User: The target is a bacterial acylphosphatase, a small enzyme that hydrolyses acyl phosphates, and the binder is a 113-residue nanobody.

Target sequence: MTIRVNLVIRGHVQGVFYRASACDQARKLNISGYVRNLADGSVNAVAEGKSKDIQHFINWCKIGPENANVKEVSVTSEPVTNLKTGFQIIS

Starting nanobody: QVQLVESGGGLVQPGRSLRLSCAASGYTSGFILMAWYRQAPGKQRELVASIIIDTVKTYADSVKGRFTISRDNGKNTVYLQMNSLKPEDTAVYYCNVDDDDYWGQGTQVTVSS

Co-folded model of the target and the binder:
């Protein structure tokens, strides 16, 4: 089943290559969507893919790259687009 | 390894209700996709209902308006409230999480006069 989720990642997550690392993970999992920095210091990601791959992506997001300190990942559901857009860093 | 324990099945007359429960555990503290499937003798297992997180619900056409899927917030327990049961609802009911390949033993629901 294809699902789409919105993630807000909080902690020490900006300036640690979080977005680039998330992009690499999403591409390995064939996930469409995007990742961006938010003004409050958090990272926002939107991910669409197979439910098992989305679970793997969320599990990675809770850890992040080596220099990140992830304190919280908030997950909400969104309507699927069924568009294969790849995964991109946006502003 | 995922573990799934279905319960709440039984023998009931048409028009009655049952509530199924499934306790899930495994590699995560919170599964994203939880679902109920059913399999009648000689038929393929079919999706009955699914829930994403605790909000987005889907139902097979044959059960819309009669069945309700729900889950406890922050827990890996999913429920199926089955109202207005019909003989064609007779099946073994299975829960599933994150489209995983593991299946429990299920719980038998029999609707008969």
């Amino acid at each position: 089943m294809t699902i789409r989720v919105n993630l807000v990642i909080r902690g020490h997550v900006q300036g640690v290559f979080y977005r680039a690392s998330a992009c690499d993970q999403a591409r390995k999992l064939n996930i469409s969507g995007y990742v961006r920095n938010l003004a409050d210091g958090s990272v926002n990601a939107v991910a669409e893919g197979k439910s098992k791959d989305i679970q793997h992506f969320i599990n990675w997001c809770k850890i992040g790259p080596e220099n990140a300190n992830v304190k919280e990942v908030s997950v909400t559901s969104e309507p699927v687009t069924n568009l294969k857009t790849g995964f991109q860093i946006i502003s | 390894q995922v573990q799934l324990v279905e319960s709440g099945g039984g023998l009931v007359q048409p028009g009655r209700s049952l509530r199924l429960s499934c306790a899930a555990s495994g590699y995560t503290s919170g599964f994203i996709l939880m679902a109920w499937y059913r399999q009648a003798p000689g038929k393929q297992r079919e999706l009955v209902a699914s829930i994403i997180i605790d909000t987005v619900k889907t139902y097979a056409d044959s059960v819309k308006g009669r069945f309700t899927i729900s889950r406890d917030n922050g827990k890996n327990t999913v429920y199926l409230q089955m109202n207005s049961l019909k003989p064609e609802d007779t099946a073994v009911y299975y829960c599933n999480v994150d489209d995983d390949d593991y299946w429990g033993q299920g719980t038998q629901v029999t609707v008969s006069s």

What is the site like?

Model: It spans a helical surface of the target (Ser51, Lys52, Gln55, His56, Ile58, Asn59 and Lys62), the strand residues Ile3, Val75 and Ser77, and Met1 in a loop. All structures and outcomes here are computed predictions, with no experimental measurement behind them. Numbering runs sequentially along each chain, without an antibody scheme.

User: The first trial changes the nanobody's Thr28 to Ile, in CDR1. What happens?

Model: It underperforms the starting design in silico. Thr28 rests against target Gln55, whereas the variant cannot be placed reliably. Isoleucine removes a hydroxyl and adds bulk, which may suit this polar surface poorly.

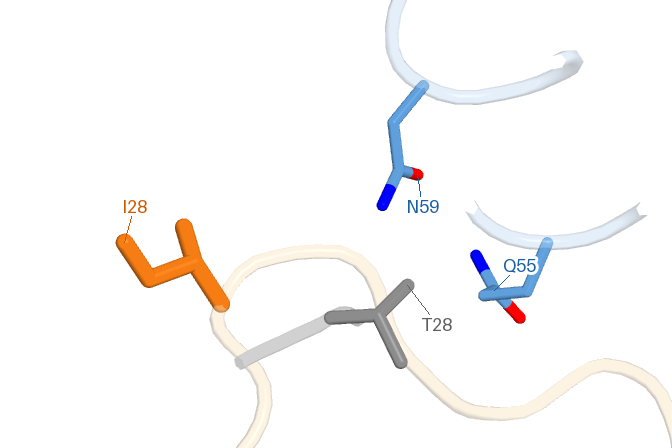
Thr28 to Ile, with the old side chain gray, the new one orange, and target Gln55 and Asn59 blue. Each close-up shows one of several predicted models, with close polar atoms joined by dashes; the text follows the consensus of the predictions, so the two can differ.

User: What about Asp99 to Thr, in CDR3?

Model: This mutation is expected to reduce affinity. Asp99 hydrogen-bonds to the target's Ser51 and Met1 backbone. No dependable binding geometry emerges with threonine, which probably cannot reproduce the carboxylate's bonds.

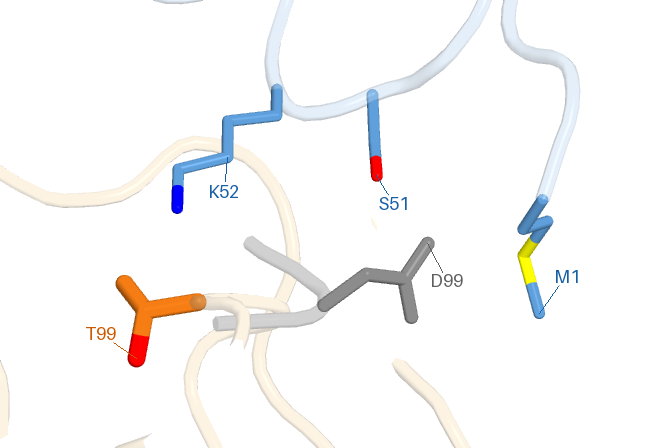
Asp99 to Thr, overlaid on the earlier pose, with target Met1, Ser51 and Lys52.

User: And Leu33 to Glu, in CDR1?

Model: It is predicted to be damaging. Leu33 lies against target Met1 and Ser51. The variant's placement is uncertain, but partly burying a charge beside methionine is likely to be costly.

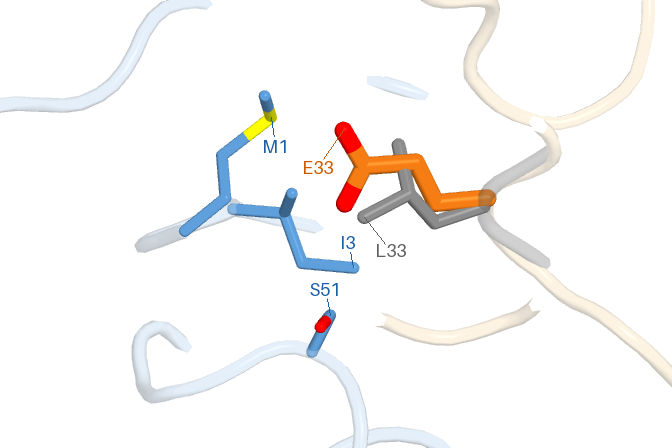
Leu33 to Glu, overlaid on the earlier pose, with target Met1, Ile3 and Ser51.

User: How does Tyr27 to Asp fare in the same loop?

Model: The modelled interface deteriorates. Tyr27 contacts target Gln55, and with aspartate the nanobody finds no convincing position. A short, charged side chain may be unable to replace the ring's broad surface.

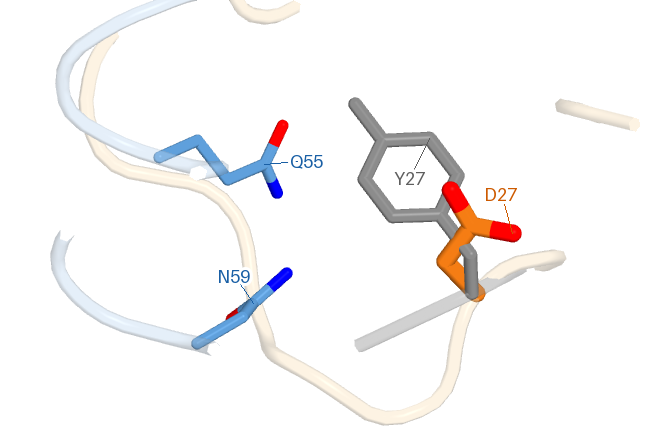
Tyr27 to Asp, with target Gln55 and Asn59.

User: What does Ser50 to Asp do in CDR2?

Model: It is predicted to destabilize the complex. Ser50 only grazes target Met1, and the variant has no trustworthy arrangement, so the contacts explain little.

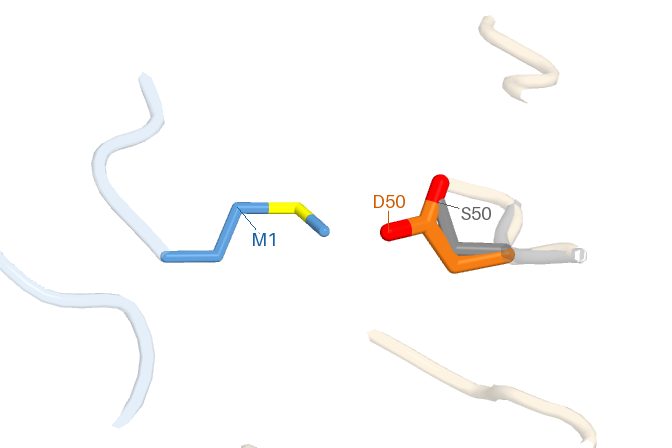
Ser50 to Asp, overlaid on the earlier pose, with target Met1.

User: What about Tyr27 to Arg, in CDR1?

Model: Arginine underperforms in silico. Tyrosine's contact with target Gln55 gives way to an uncertain placement. With both charges faring poorly, the aromatic ring may be what matters.

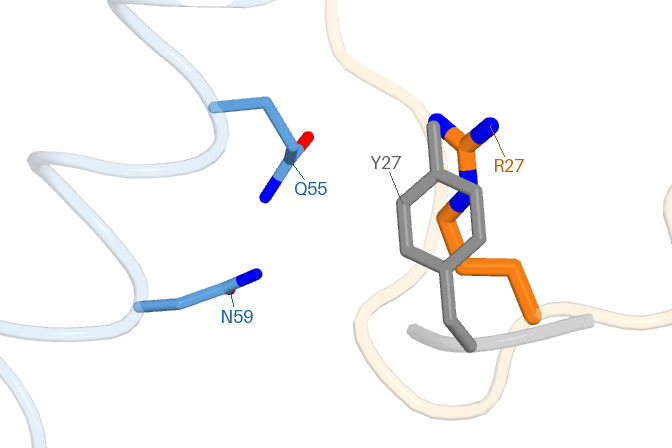
Tyr27 to Arg, with target Gln55 and Asn59.

User: And Phe31 to Pro, also in CDR1?

Model: The mutation is predicted to be damaging. Phe31 merely brushes target Gln55, yet the variant cannot be positioned with confidence. Proline restricts the backbone and may distort the loop.

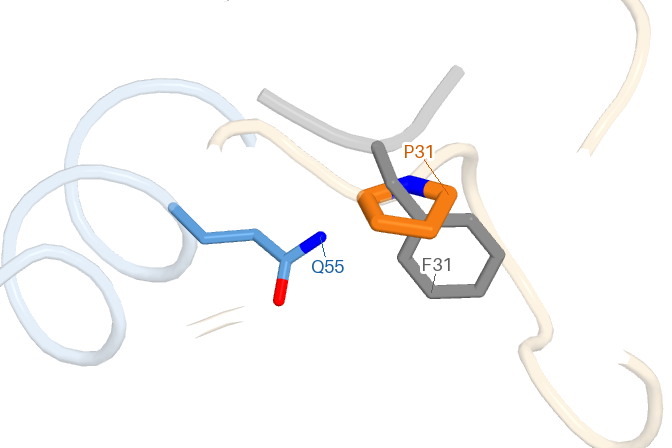
Phe31 to Pro, with target Gln55.

User: How does Ile53 to Leu do in CDR2?

Model: It is expected to reduce affinity. Ile53 sits along target Val75, Thr76 and Ser77, while leucine's contacts are unresolved. The two are the same size, so the position of the branch may matter.

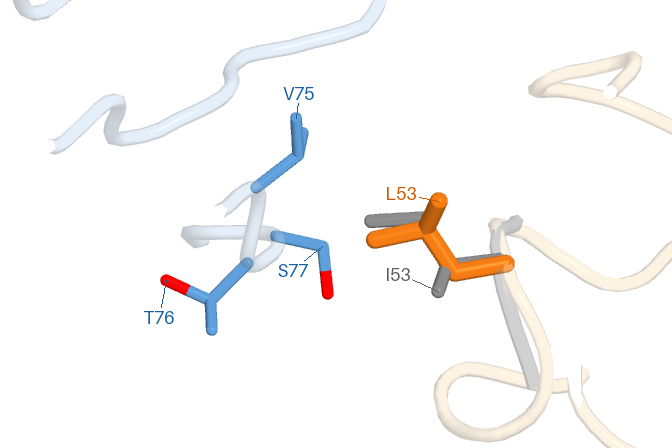
Ile53 to Leu, with target Val75, Thr76 and Ser77.

User: What about its CDR2 neighbour, Ile52 to Phe?

Model: The modelled interface deteriorates. Ile52 makes a hydrophobic contact with target Ile3, and no reliable fit appears with phenylalanine. The ring may have an unsuitable shape for that spot.

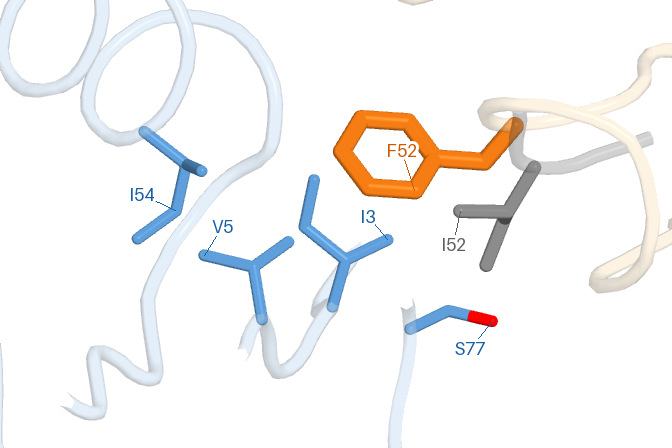
Ile52 to Phe, with target Ile3, Val5, Ile54 and Ser77.

User: And the nanobody's Ile52 to Leu?

Model: This also underperforms in silico. The placement is again doubtful, so the contact with target Ile3 cannot be confirmed. Since leucine adds no volume, both trials suggest a preference for isoleucine's shape.

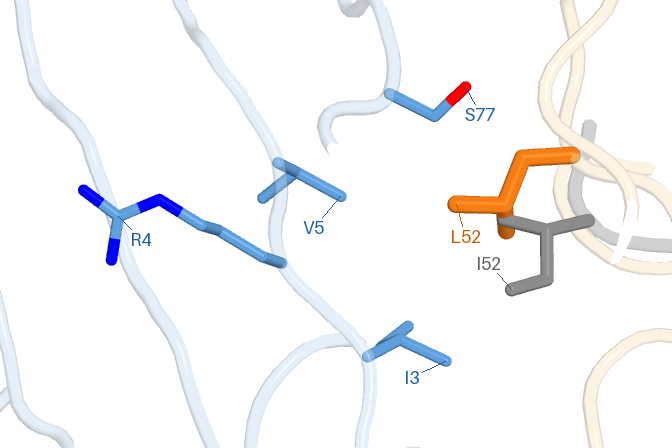
Ile52 to Leu, with target Ile3, Arg4, Val5 and Ser77.

User: What happens with Thr28 to Ser, in CDR1?

Model: It is predicted to destabilize the complex, so the starting design remains the current lead. Threonine leans on target Gln55, while serine yields no clear pose. Taken with the isoleucine result, this suggests that both the hydroxyl and the methyl are useful.

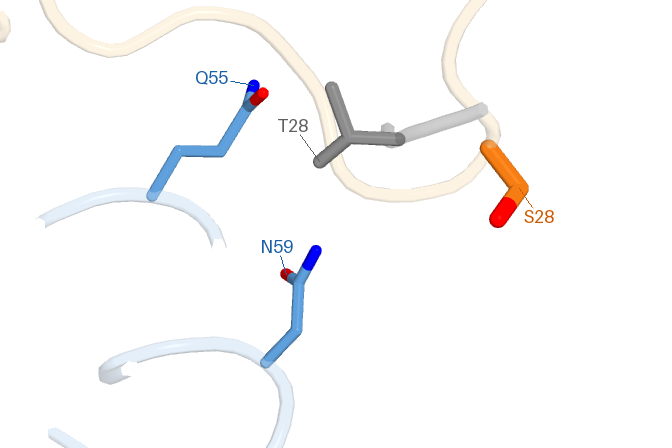
Thr28 to Ser, with target Gln55 and Asn59.

User: What about Ile32 to Val, in CDR1?

Model: It outperforms the starting design in silico and becomes the current lead. Ile32 contacts target Ile3 and Ile58, whereas Val32 contacts Ile3 and Gln55 and keeps the backbone hydrogen bond to Gln55. Elsewhere, nanobody Tyr27 gains a backbone hydrogen bond to target Asn59, and nanobody Ile53 loses touch with target Thr76 and Ser77. Having one carbon fewer may let CDR1 settle better against the helix.

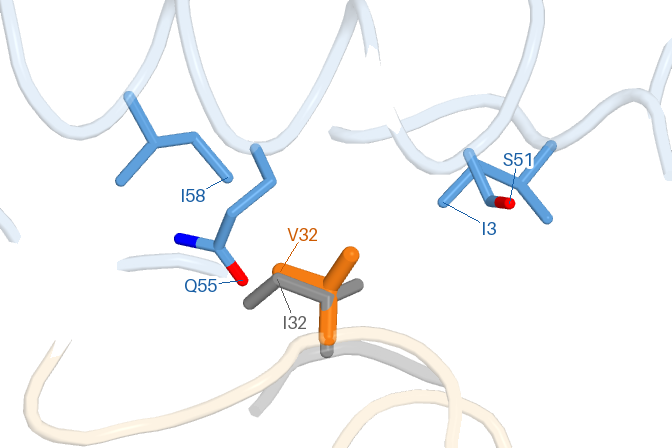
Ile32 to Val, with target Ile3, Ser51, Gln55 and Ile58.

User: With Val32 carried forward, how does Ser29 to Phe fare in CDR1?

Model: The modelled interface deteriorates sharply. Ser29 scarcely reaches target Lys62, while phenylalanine presses against Asn59, Lys62 and Ile63. However, nanobody Tyr27 loses its contact with target His56 and its backbone bond to Asn59, and nanobody Thr28 loses a hydrogen bond to target Gln55. The ring seems to gain its contacts by displacing the loop.

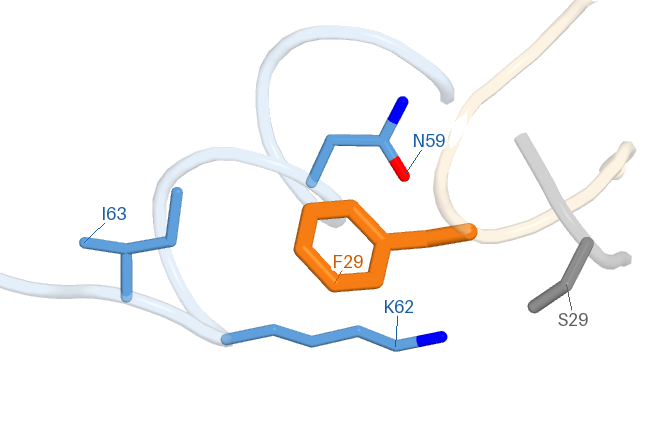
Ser29 to Phe, with target Asn59, Lys62 and Ile63.

User: And Asp99 to Asn, in CDR3?

Model: It is expected to reduce affinity greatly. In the current lead, Asp99 touches target Met1 and hydrogen-bonds to its backbone and to target Ser51. Asparagine is similar in size but gives no credible pose. As with threonine, the missing carboxylate is a plausible cause.

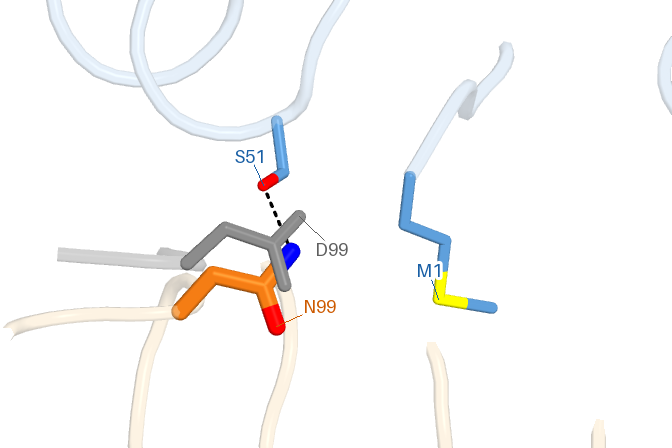
Asp99 to Asn, with target Met1 and Ser51.

User: What does Tyr27 to Asp do in the current lead?

Model: It underperforms by a wide margin in silico. Here the nanobody's Tyr27 spans target Lys52, Gln55 and His56, with a backbone bond to Asn59. Aspartate leaves the placement uncertain and probably cannot cover that stretch of helix.

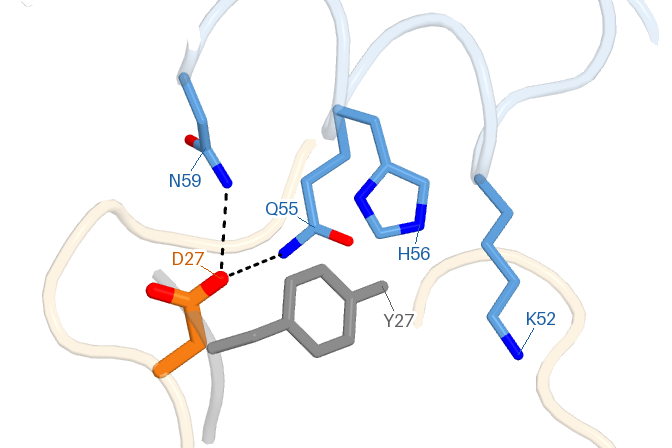
Tyr27 to Asp, with target Lys52, Gln55, His56 and Asn59.

User: And Tyr27 to Leu at that position?

Model: Leucine is predicted to be severely damaging. No reliable arrangement replaces tyrosine's contacts along the helix. Acidic, basic and aliphatic substitutes all fall short, which points to a need for tyrosine's flat ring, and perhaps its hydroxyl.

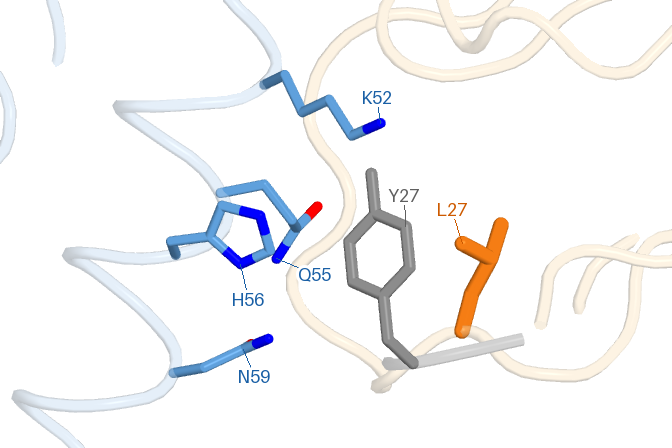
Tyr27 to Leu, overlaid on the earlier pose, with target Lys52, Gln55, His56 and Asn59.

User: How does Asp98 to Asn do in CDR3?

Model: It is expected to enhance affinity greatly, and the variant becomes the current lead. Asp98 rests against target Lys52 and Gln55 and makes a backbone hydrogen bond to Ser51. Asn98 keeps all of these, adding close contact with Ser51 and a hydrogen bond to Gln55. Unlike a carboxylate, its neutral amide can donate hydrogen bonds and is easier to bury, which may explain the gain.

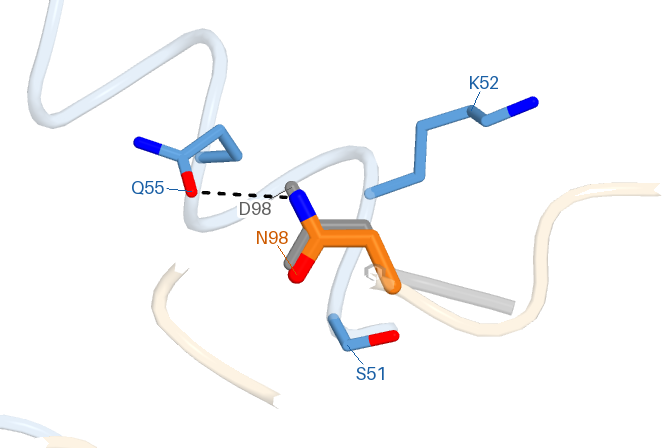
Asp98 to Asn, with target Ser51, Lys52 and Gln55.

User: Which design is best overall?

Model: The nanobody carrying Ile32 to Val and Asp98 to Asn far outperforms the start in silico, and its interface is predicted with confidence.

Final sequence: QVQLVESGGGLVQPGRSLRLSCAASGYTSGFVLMAWYRQAPGKQRELVASIIIDTVKTYADSVKGRFTISRDNGKNTVYLQMNSLKPEDTAVYYCNVNDDDYWGQGTQVTVSS

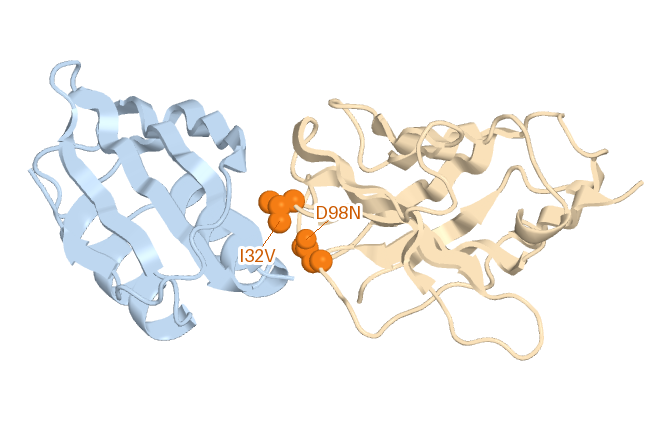
The final complex, with the target pale blue, the nanobody pale orange, and its Val32 and Asn98 side chains as orange spheres.

User: What does this target want from a binder?

Model: The predictions favor surrounding target Gln55 with hydrogen bonds, supplied by the nanobody's Thr28 and Asn98 and its backbone at Gly30 and Val32. They also favor tyrosine at binder position 27 to cover the helix, and aspartate at 99 to engage target Met1 and Ser51. The preference for charge is local, since asparagine is favored over aspartate at 98 but not at 99. Binder Asp100 forms a modelled salt bridge with target Lys52, though no trial tests it.

Against target Met1, Ile3 and Val75, the predictions favor aliphatic side chains of particular shapes: the binder's Val32, Leu33, Ile52 and Ile53. They disfavor charge at binder position 27, acids at 33 and 50, a bulky ring at 29 or 52, and proline at 31. Even close substitutes, such as serine at 28 or leucine at 52 or 53, are expected to reduce affinity.